# Side-chain substitutions in a minibinder against a bacterial peroxiredoxin

The target was a bacterial thioredoxin-dependent peroxiredoxin.

Target sequence: MAILNVGDDAPSFELDTDAGERVSSRALQGKPIVLFFYPKDDTPGCTIECKEFRDAKASFEQRAFVFGISPDDVASHQAFRDKYALNFPLLSDPGHQVAEAFGVWAERKPGSFGILRTTFIIDQGKVIRVFEGVKPEGHAAEVLAALP

Starting binder sequence: RLSFEELLELALARAAERRKERPEFSNEELDEYMEDEVQDHYAQYLKTPELWDRFMAEFRRRFP

Predicted starting complex, target first:
């Protein structure tokens, strides 16, 4: 499956957060959704990315819903949140089905599948921006600058 | 379009830059971060397990 493009319908999702709460994309109204896919909790790059979104919370909170998403389970997300005082929800996609629907479950090295580090901005059910090949440093700022 | 050696030199320059930016990273953490970066950005040039393994071995040898 290819990565979704600007203008595509965003797949709906219904996933548990790090807090054990169920989030449905269909219930999110009034603001764009920032959905950033990262490969794995508590690794150096993913930690940098999540800490930068944490630190930008005040700038995002009236502009967008912000979610990190990875295949890690809820318990892993809870530990990751607690360790770094993350302040936005982390969505658990343990079967990588939502990642597949967005086209970001792919071969990262020969013979090994994983999450392509990719961020979507979704507005009114449509993908309005895609960031492929994301470098963790500076990413939260570039996403903030791209909000409608 | 980039040769193996050109890719390796880019990765080494990036790792040196990262060492300066993240002095708190252990060597293991930097290695993990750099392997992740190679997966994200350079995998298209390293298409066989043998080429991948050789690239990472040369990278680690030159930037221990």

All structures and outcomes described here were predicted computationally, and none was tested by experiment.

## 1. Binder positions 18, 40 and 52

The first variant, carrying p.Arg18Tyr, p.Asp40Gln and p.Trp52Asn, was a poorer predicted binder than the starting design. The substitutions lay in helices 1, 2 and 3, respectively. Neither design could be placed reliably on the target, so contacts offered no explanation, and the starting sequence was retained.

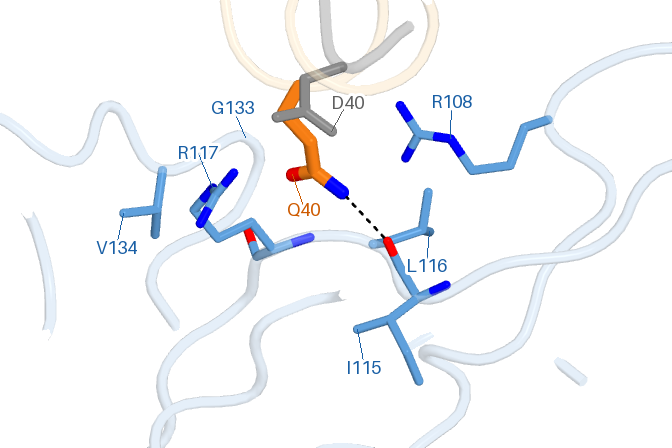
Binder substitution p.Asp40Gln with target Arg108, Arg117 and Gly133, showing the old side chain in gray, the new one in orange and target residues in blue. The close-ups each come from a single predicted structure, whose polar contacts are dashed; some don't hold up in repeat predictions, and the text doesn't count them.

## 2. Binder positions 25, 29 and 40

Predicted affinity was higher with p.Phe25Trp, p.Glu29Gln and p.Asp40Thr, and this variant became the best design so far. A defined binding mode now emerged. Trp25, in a binder loop, lay against target Pro44 and Ile48, while in helix 2 Gln29 grazed target Pro44 and Thr40 rested on target Gly133. The broad indole ring may have suited the nonpolar patch, as might removing two negative charges, but the contributions could not be separated.

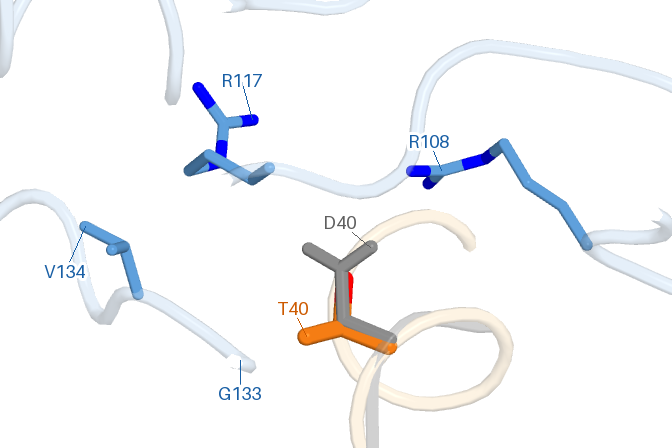
Binder p.Asp40Thr with target Arg108, Arg117 and Gly133.

## 3. Binder positions 18 and 22

Adding p.Arg18Lys and p.Arg22Tyr gave a better predicted binder, and both were kept. In helix 1, Lys18 preserved arginine's salt bridge to target Glu137, though not its packing. Loop residue 22 contacted target Ile48 before and after. An aromatic ring plausibly made a better partner for isoleucine than a flexible, charged chain.

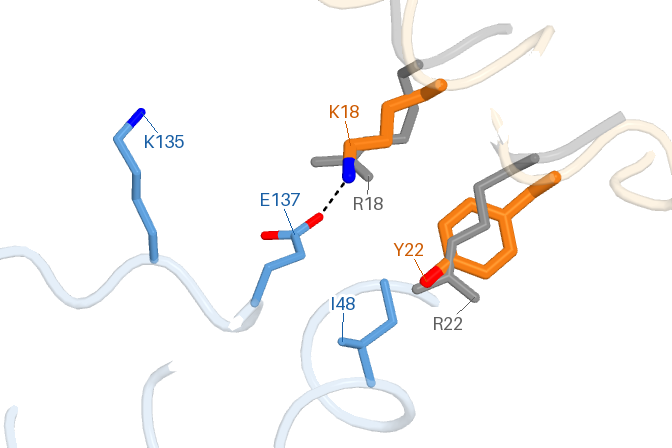
Binder p.Arg18Lys and p.Arg22Tyr with target Ile48, Lys135 and Glu137.

## 4. Binder positions 32 and 41

With p.Glu32Pro and p.His41Arg, both in helix 2, predicted affinity was much lower, and the variant was discarded. Glu32 had packed against target Thr43 and Pro44, and His41 against target Gly133 and Lys135; now no reliable binding mode remained. Proline may have distorted the helix, or arginine may have been repelled by the target lysine.

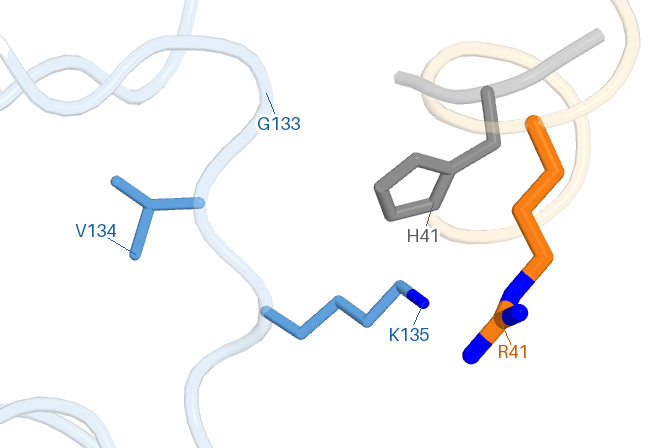
Binder p.His41Arg with target Gly133, Val134 and Lys135.

## 5. Binder position 22

The single substitution p.Tyr22Phe left predicted affinity essentially unchanged. Either ring lay against target Ile48, suggesting that the hydroxyl contributed little at this stage. The binder kept Tyr22.

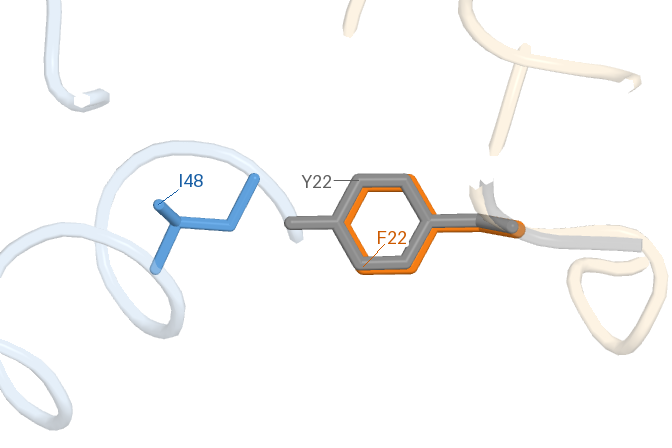
Binder p.Tyr22Phe beside target Ile48.

## 6. Binder positions 36 and 39

The helix 2 pair p.Asp36Trp and p.Gln39Glu produced a far poorer predicted binder and was rejected. Asp36 had formed salt bridges with target Arg108 and Arg117, while Gln39 had hydrogen-bonded to Arg108 and packed against it and target Lys109. The variant had no dependable placement. Burying a bulky, uncharged ring where a carboxylate had joined two arginines was a likely cause, though the change at 39 could have contributed.

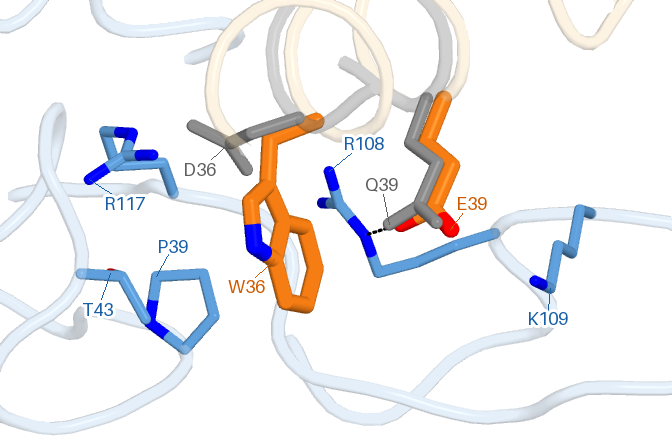
Binder p.Asp36Trp and p.Gln39Glu with target Arg108, Lys109 and Arg117.

## 7. Binder positions 29, 33 and 36

Predicted affinity was also far lower after p.Gln29Val, p.Tyr33Ala and p.Asp36Met, and none was retained. Along helix 2, Gln29 had contacted target Pro44, Tyr33 had covered target Pro44 and Gly45 and hydrogen-bonded to target Glu137, and Asp36 had bridged the two target arginines. With both the ring and the charge removed, the model no longer settled on a binding mode.

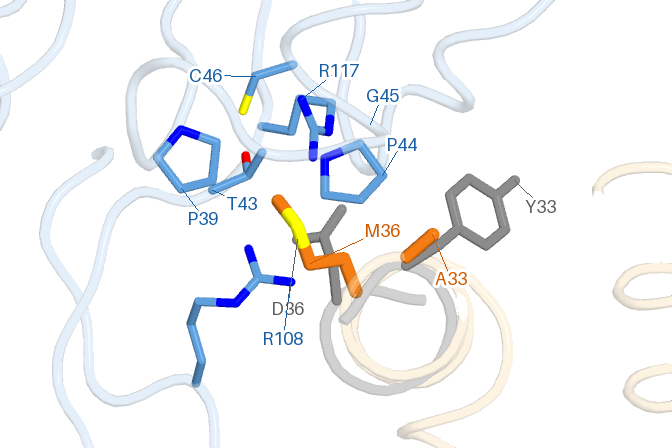
Binder p.Asp36Met and p.Tyr33Ala with target Pro44, Gly45, Arg108 and Arg117.

## 8. Binder positions 21, 33 and 64

A variant combining p.Glu21Lys, p.Tyr33Phe and p.Pro64Gln was a better predicted binder and became the best design so far. In helix 1, where Glu21 had made no stable contact, Lys21 formed a salt bridge with target Glu137. Phe33 stayed on target Pro44 and Gly45 but lost the hydrogen bond to Glu137, which binder Tyr22 now supplied. The terminal residue 64 made no lasting contact in either form. Reversing the charge near the target glutamate was a plausible, though unisolated, source of the gain.

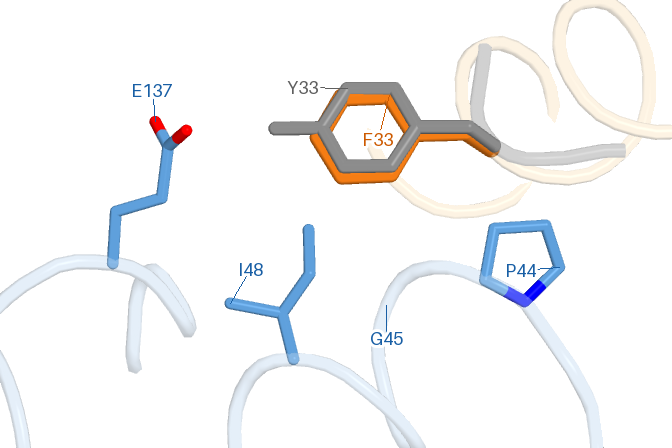
Binder p.Tyr33Phe with target Pro44, Gly45, Ile48 and Glu137.

## 9. Binder positions 35 and 36

Together, p.Glu35Ala and p.Asp36Glu in helix 2 gave lower predicted affinity and were dropped. Alanine forfeited the salt bridge to target Lys109. Glu36 still paired with target Arg108 and Arg117, but lacked the backbone hydrogen bond with Arg108. Binder Thr40 also lost its hydrogen bond to Arg108, and binder Trp52 its packing on target Pro110. The longer acid may have displaced its neighbours.

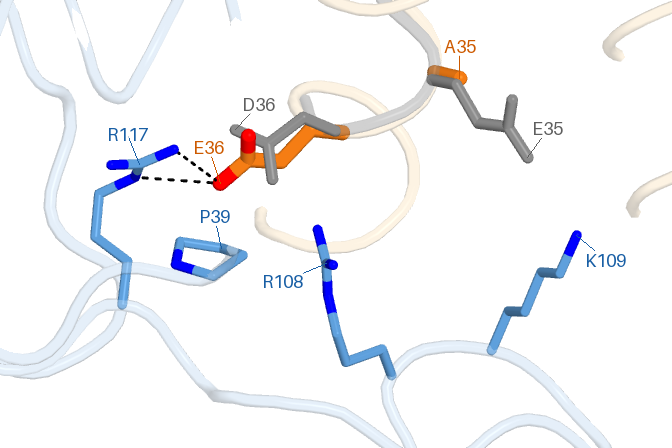
Binder p.Asp36Glu and p.Glu35Ala with target Arg108, Lys109 and Arg117.

## 10. Binder positions 47 and 49

The variant with p.Lys47Pro and p.Pro49Val was a comparable predicted binder and was not adopted. Loop residue 47 only brushed target Pro110 in either form, and in helix 3 valine packed against Pro110 as proline had.

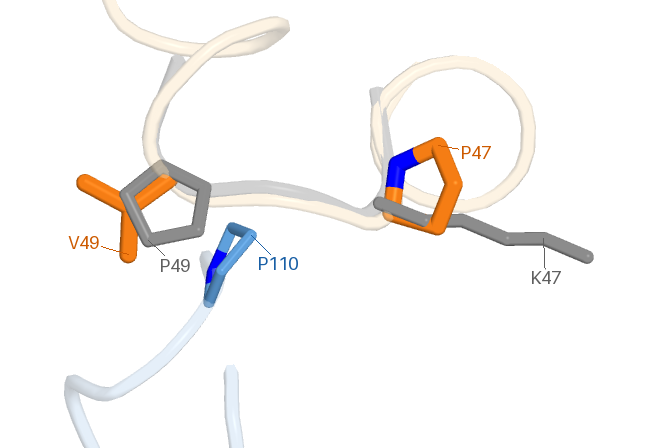
Binder p.Pro49Val and p.Lys47Pro beside target Pro110.

## 11. Binder position 39

On its own, p.Gln39Leu made a poorer predicted binder, so glutamine stayed. Leucine could not reproduce the hydrogen bond to target Arg108 and lost the packing too. The binder shifted: its Asp36 lost both salt bridges and its Thr40 the bond to Arg108, while its Glu37 engaged target Gly45, Arg117 and Pro136. The amide therefore appeared to help hold helix 2 in register.

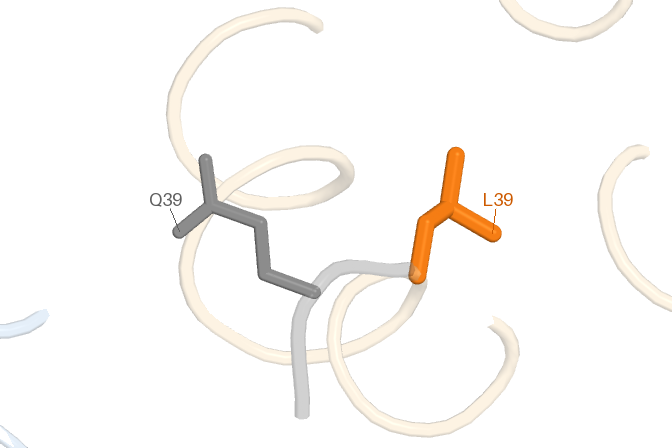
Binder p.Gln39Leu, with the old binder superimposed on the new pose and no target residue near enough to draw.

## 12. Binder positions 25 and 35

Two conservative substitutions, p.Trp25Phe and p.Glu35Asp, gave lower predicted affinity and were not kept. Phe25 still contacted target Pro44 and Ile48, but Asp35, probably too short, lost the salt bridge to target Lys109. Binder Lys21 and Tyr22 also lost their polar links to target Glu137, as did binder Gln39 to target Arg108.

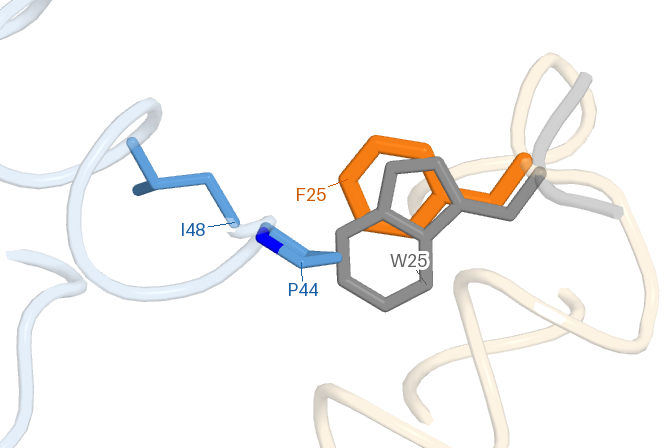
Binder p.Trp25Phe with target Pro44 and Ile48.

## 13. Binder positions 29 and 33

Predicted affinity was about the same with p.Gln29Met and p.Phe33His, and the best design so far stood. Both new residues contacted target Pro44, as their predecessors had, although the smaller His33 ring no longer reached target Gly45. Binder Lys21 lost its salt bridge to target Glu137, which was thus dispensable in this setting.

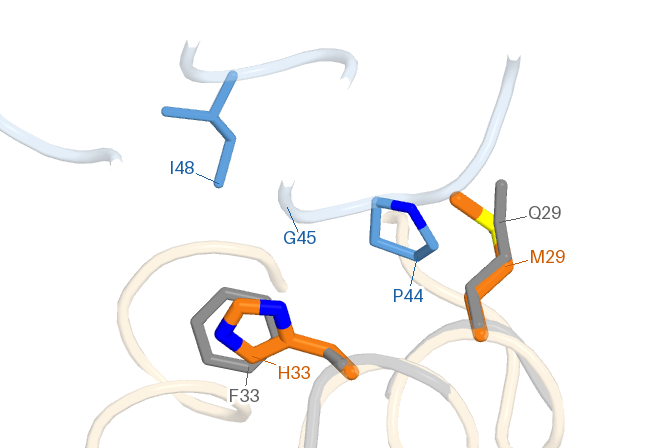
Binder p.Phe33His and p.Gln29Met with target Pro44, Gly45 and Ile48.

## 14. Binder positions 11 and 37

Introducing p.Ala11Ile and p.Glu37Val yielded a better predicted binder, and both were carried forward. Glu37, in helix 2, had just reached target Pro136, whereas neither Val37 nor either residue at position 11, in helix 1, made stable target contact. The contacts did not explain the gain; tighter packing within the binder was one possibility.

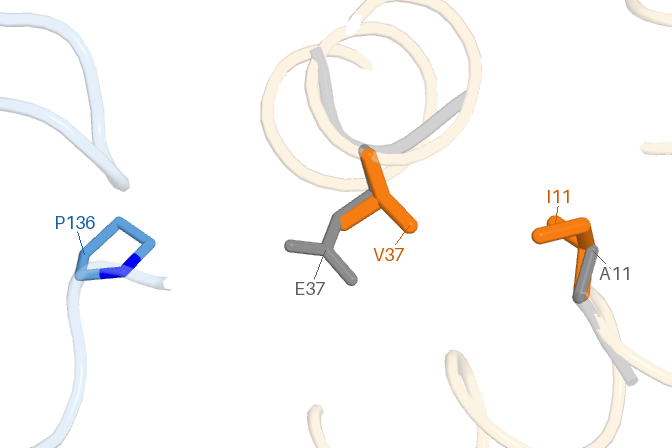
Binder p.Glu37Val and p.Ala11Ile with target Pro136.

## 15. Binder positions 43 and 52

The combination of p.Ala43Asp and p.Trp52Gln was a much poorer predicted binder and was set aside. In helix 3, Trp52 had covered target Lys109 and Pro110, but glutamine only skimmed Lys109. In helix 2, Asp43 lost alanine's marginal contact with target Arg108 and formed no salt bridge, and Gln39 stopped packing against that arginine. Loss of the large aromatic surface was a likely contributor.

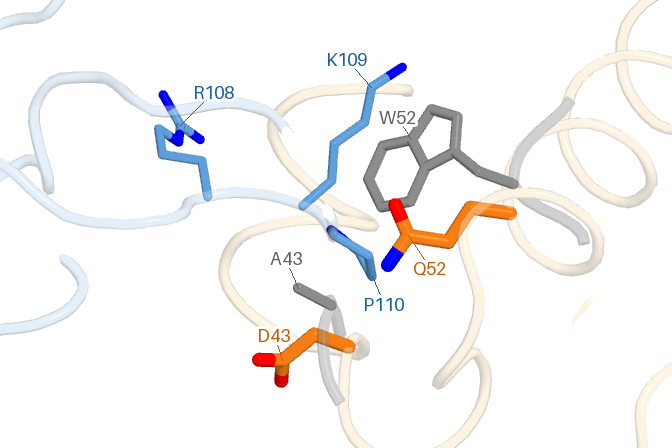
Binder p.Trp52Gln and p.Ala43Asp with target Arg108, Lys109 and Pro110.

## 16. Binder positions 33, 41 and 43

Predicted affinity was lower with p.Phe33Arg, p.His41Phe and p.Ala43Leu, all in helix 2, and the variant was rejected. Arg33 kept the contacts with target Pro44 and Gly45, added Pro136 and paired with Glu137, but came close to the like-charged target Arg117. Phe41 matched histidine's contacts with target Gly133 and Lys135, and Leu43 packed against target Arg108 and Lys109. Meanwhile, binder Lys21 lost its salt bridge and Tyr22 its packing with Glu137, and Thr40 lost its bond to Arg108. Repulsion and competition for the glutamate may have outweighed the added contacts.

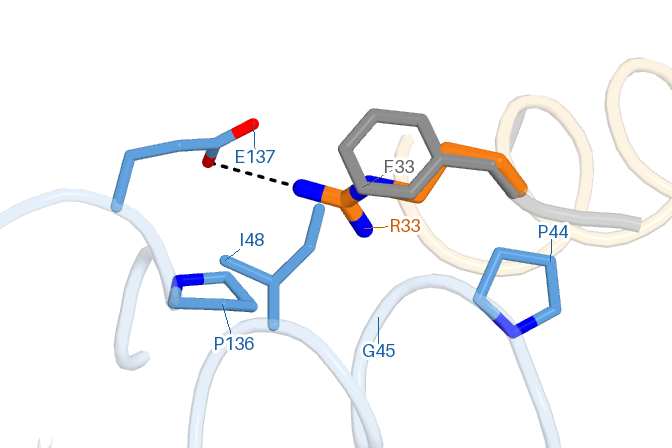
Binder p.Phe33Arg with target Pro44, Gly45, Pro136 and Glu137.

## 17. Binder positions 22, 25 and 39

A far poorer predicted binder resulted from p.Tyr22Arg, p.Trp25Phe and p.Gln39Tyr, and none was kept. Arg22 stayed on target Ile48 and exchanged tyrosine's packing and hydrogen bond with target Glu137 for a salt bridge. Phe25 retained target Pro44 but lost Ile48, which binder Phe33 now touched. Tyr39 packed against target Arg108 and Lys109 but hydrogen-bonded to the lysine instead of the arginine. Weaker cover of Ile48 and the lost Arg108 bond could both have mattered.

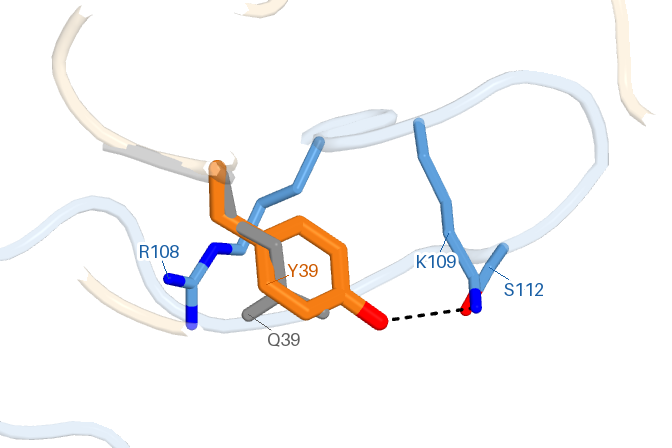
Binder p.Gln39Tyr with target Arg108, Lys109 and Ser112.

## 18. Binder position 49

Applied alone, p.Pro49Val gave higher predicted affinity and was retained. Both side chains packed against target Pro110, so the contacts did not reveal why; valine may have fitted more closely or altered helix 3. The same substitution had brought no gain in variant 10, where it accompanied p.Lys47Pro and the binder lacked Ile11 and Val37.

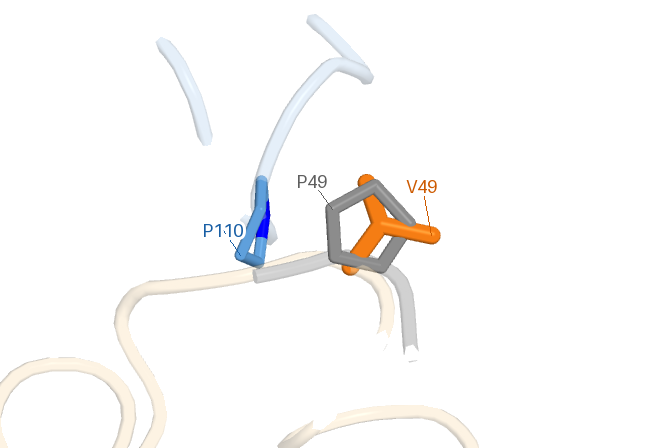
Binder p.Pro49Val beside target Pro110.

## The final design and the preferences of the target

Variant 18 was the best design overall, with a confidently modelled interface and far higher predicted affinity than the starting design.

Final binder sequence: RLSFEELLELILARAAEKRKKYPEWSNEQLDEFMEDVVQTHYAQYLKTVELWDRFMAEFRRRFQ

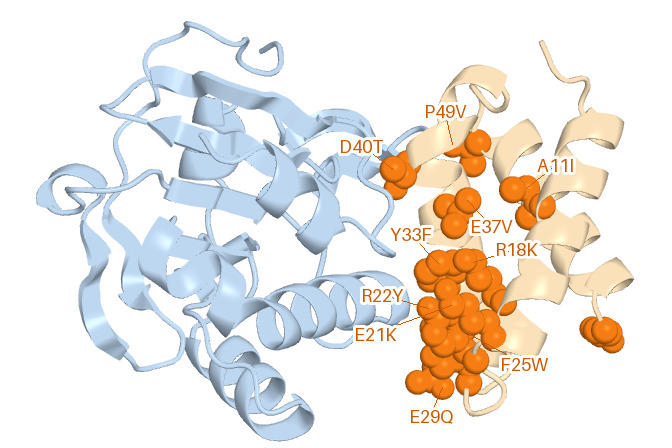
The final complex, with the target in pale blue, the binder in pale orange and side chains that differ from the start as orange spheres.

At the target's basic patch, the predictions favored a short acid at binder position 36, bridging target Arg108 and Arg117, and a longer one at 35, reaching target Lys109. Binder Gln39 and Thr40 added hydrogen bonds to Arg108, while binder Thr40 and His41 rested on target Gly133.

Over target Pro44, Gly45 and Ile48, they favored aromatic rings at binder positions 22, 25 and 33, with tryptophan at 25, supported by binder Gln29 and Glu32. Target Glu137 was met by binder Lys18, Lys21 and the Tyr22 hydroxyl, and target Pro110 by binder Val49 and Trp52. Binder Ile11 and Val37 accompanied a predicted gain without stable target contact.

The predictions argued against leucine at binder position 39. Less certainly, because these changes came in combinations, they disfavored replacing Asp36, shortening Glu35, removing the rings at 22, 33 or 52, placing proline within helix 2, and bringing arginine close to the target's own positive charges.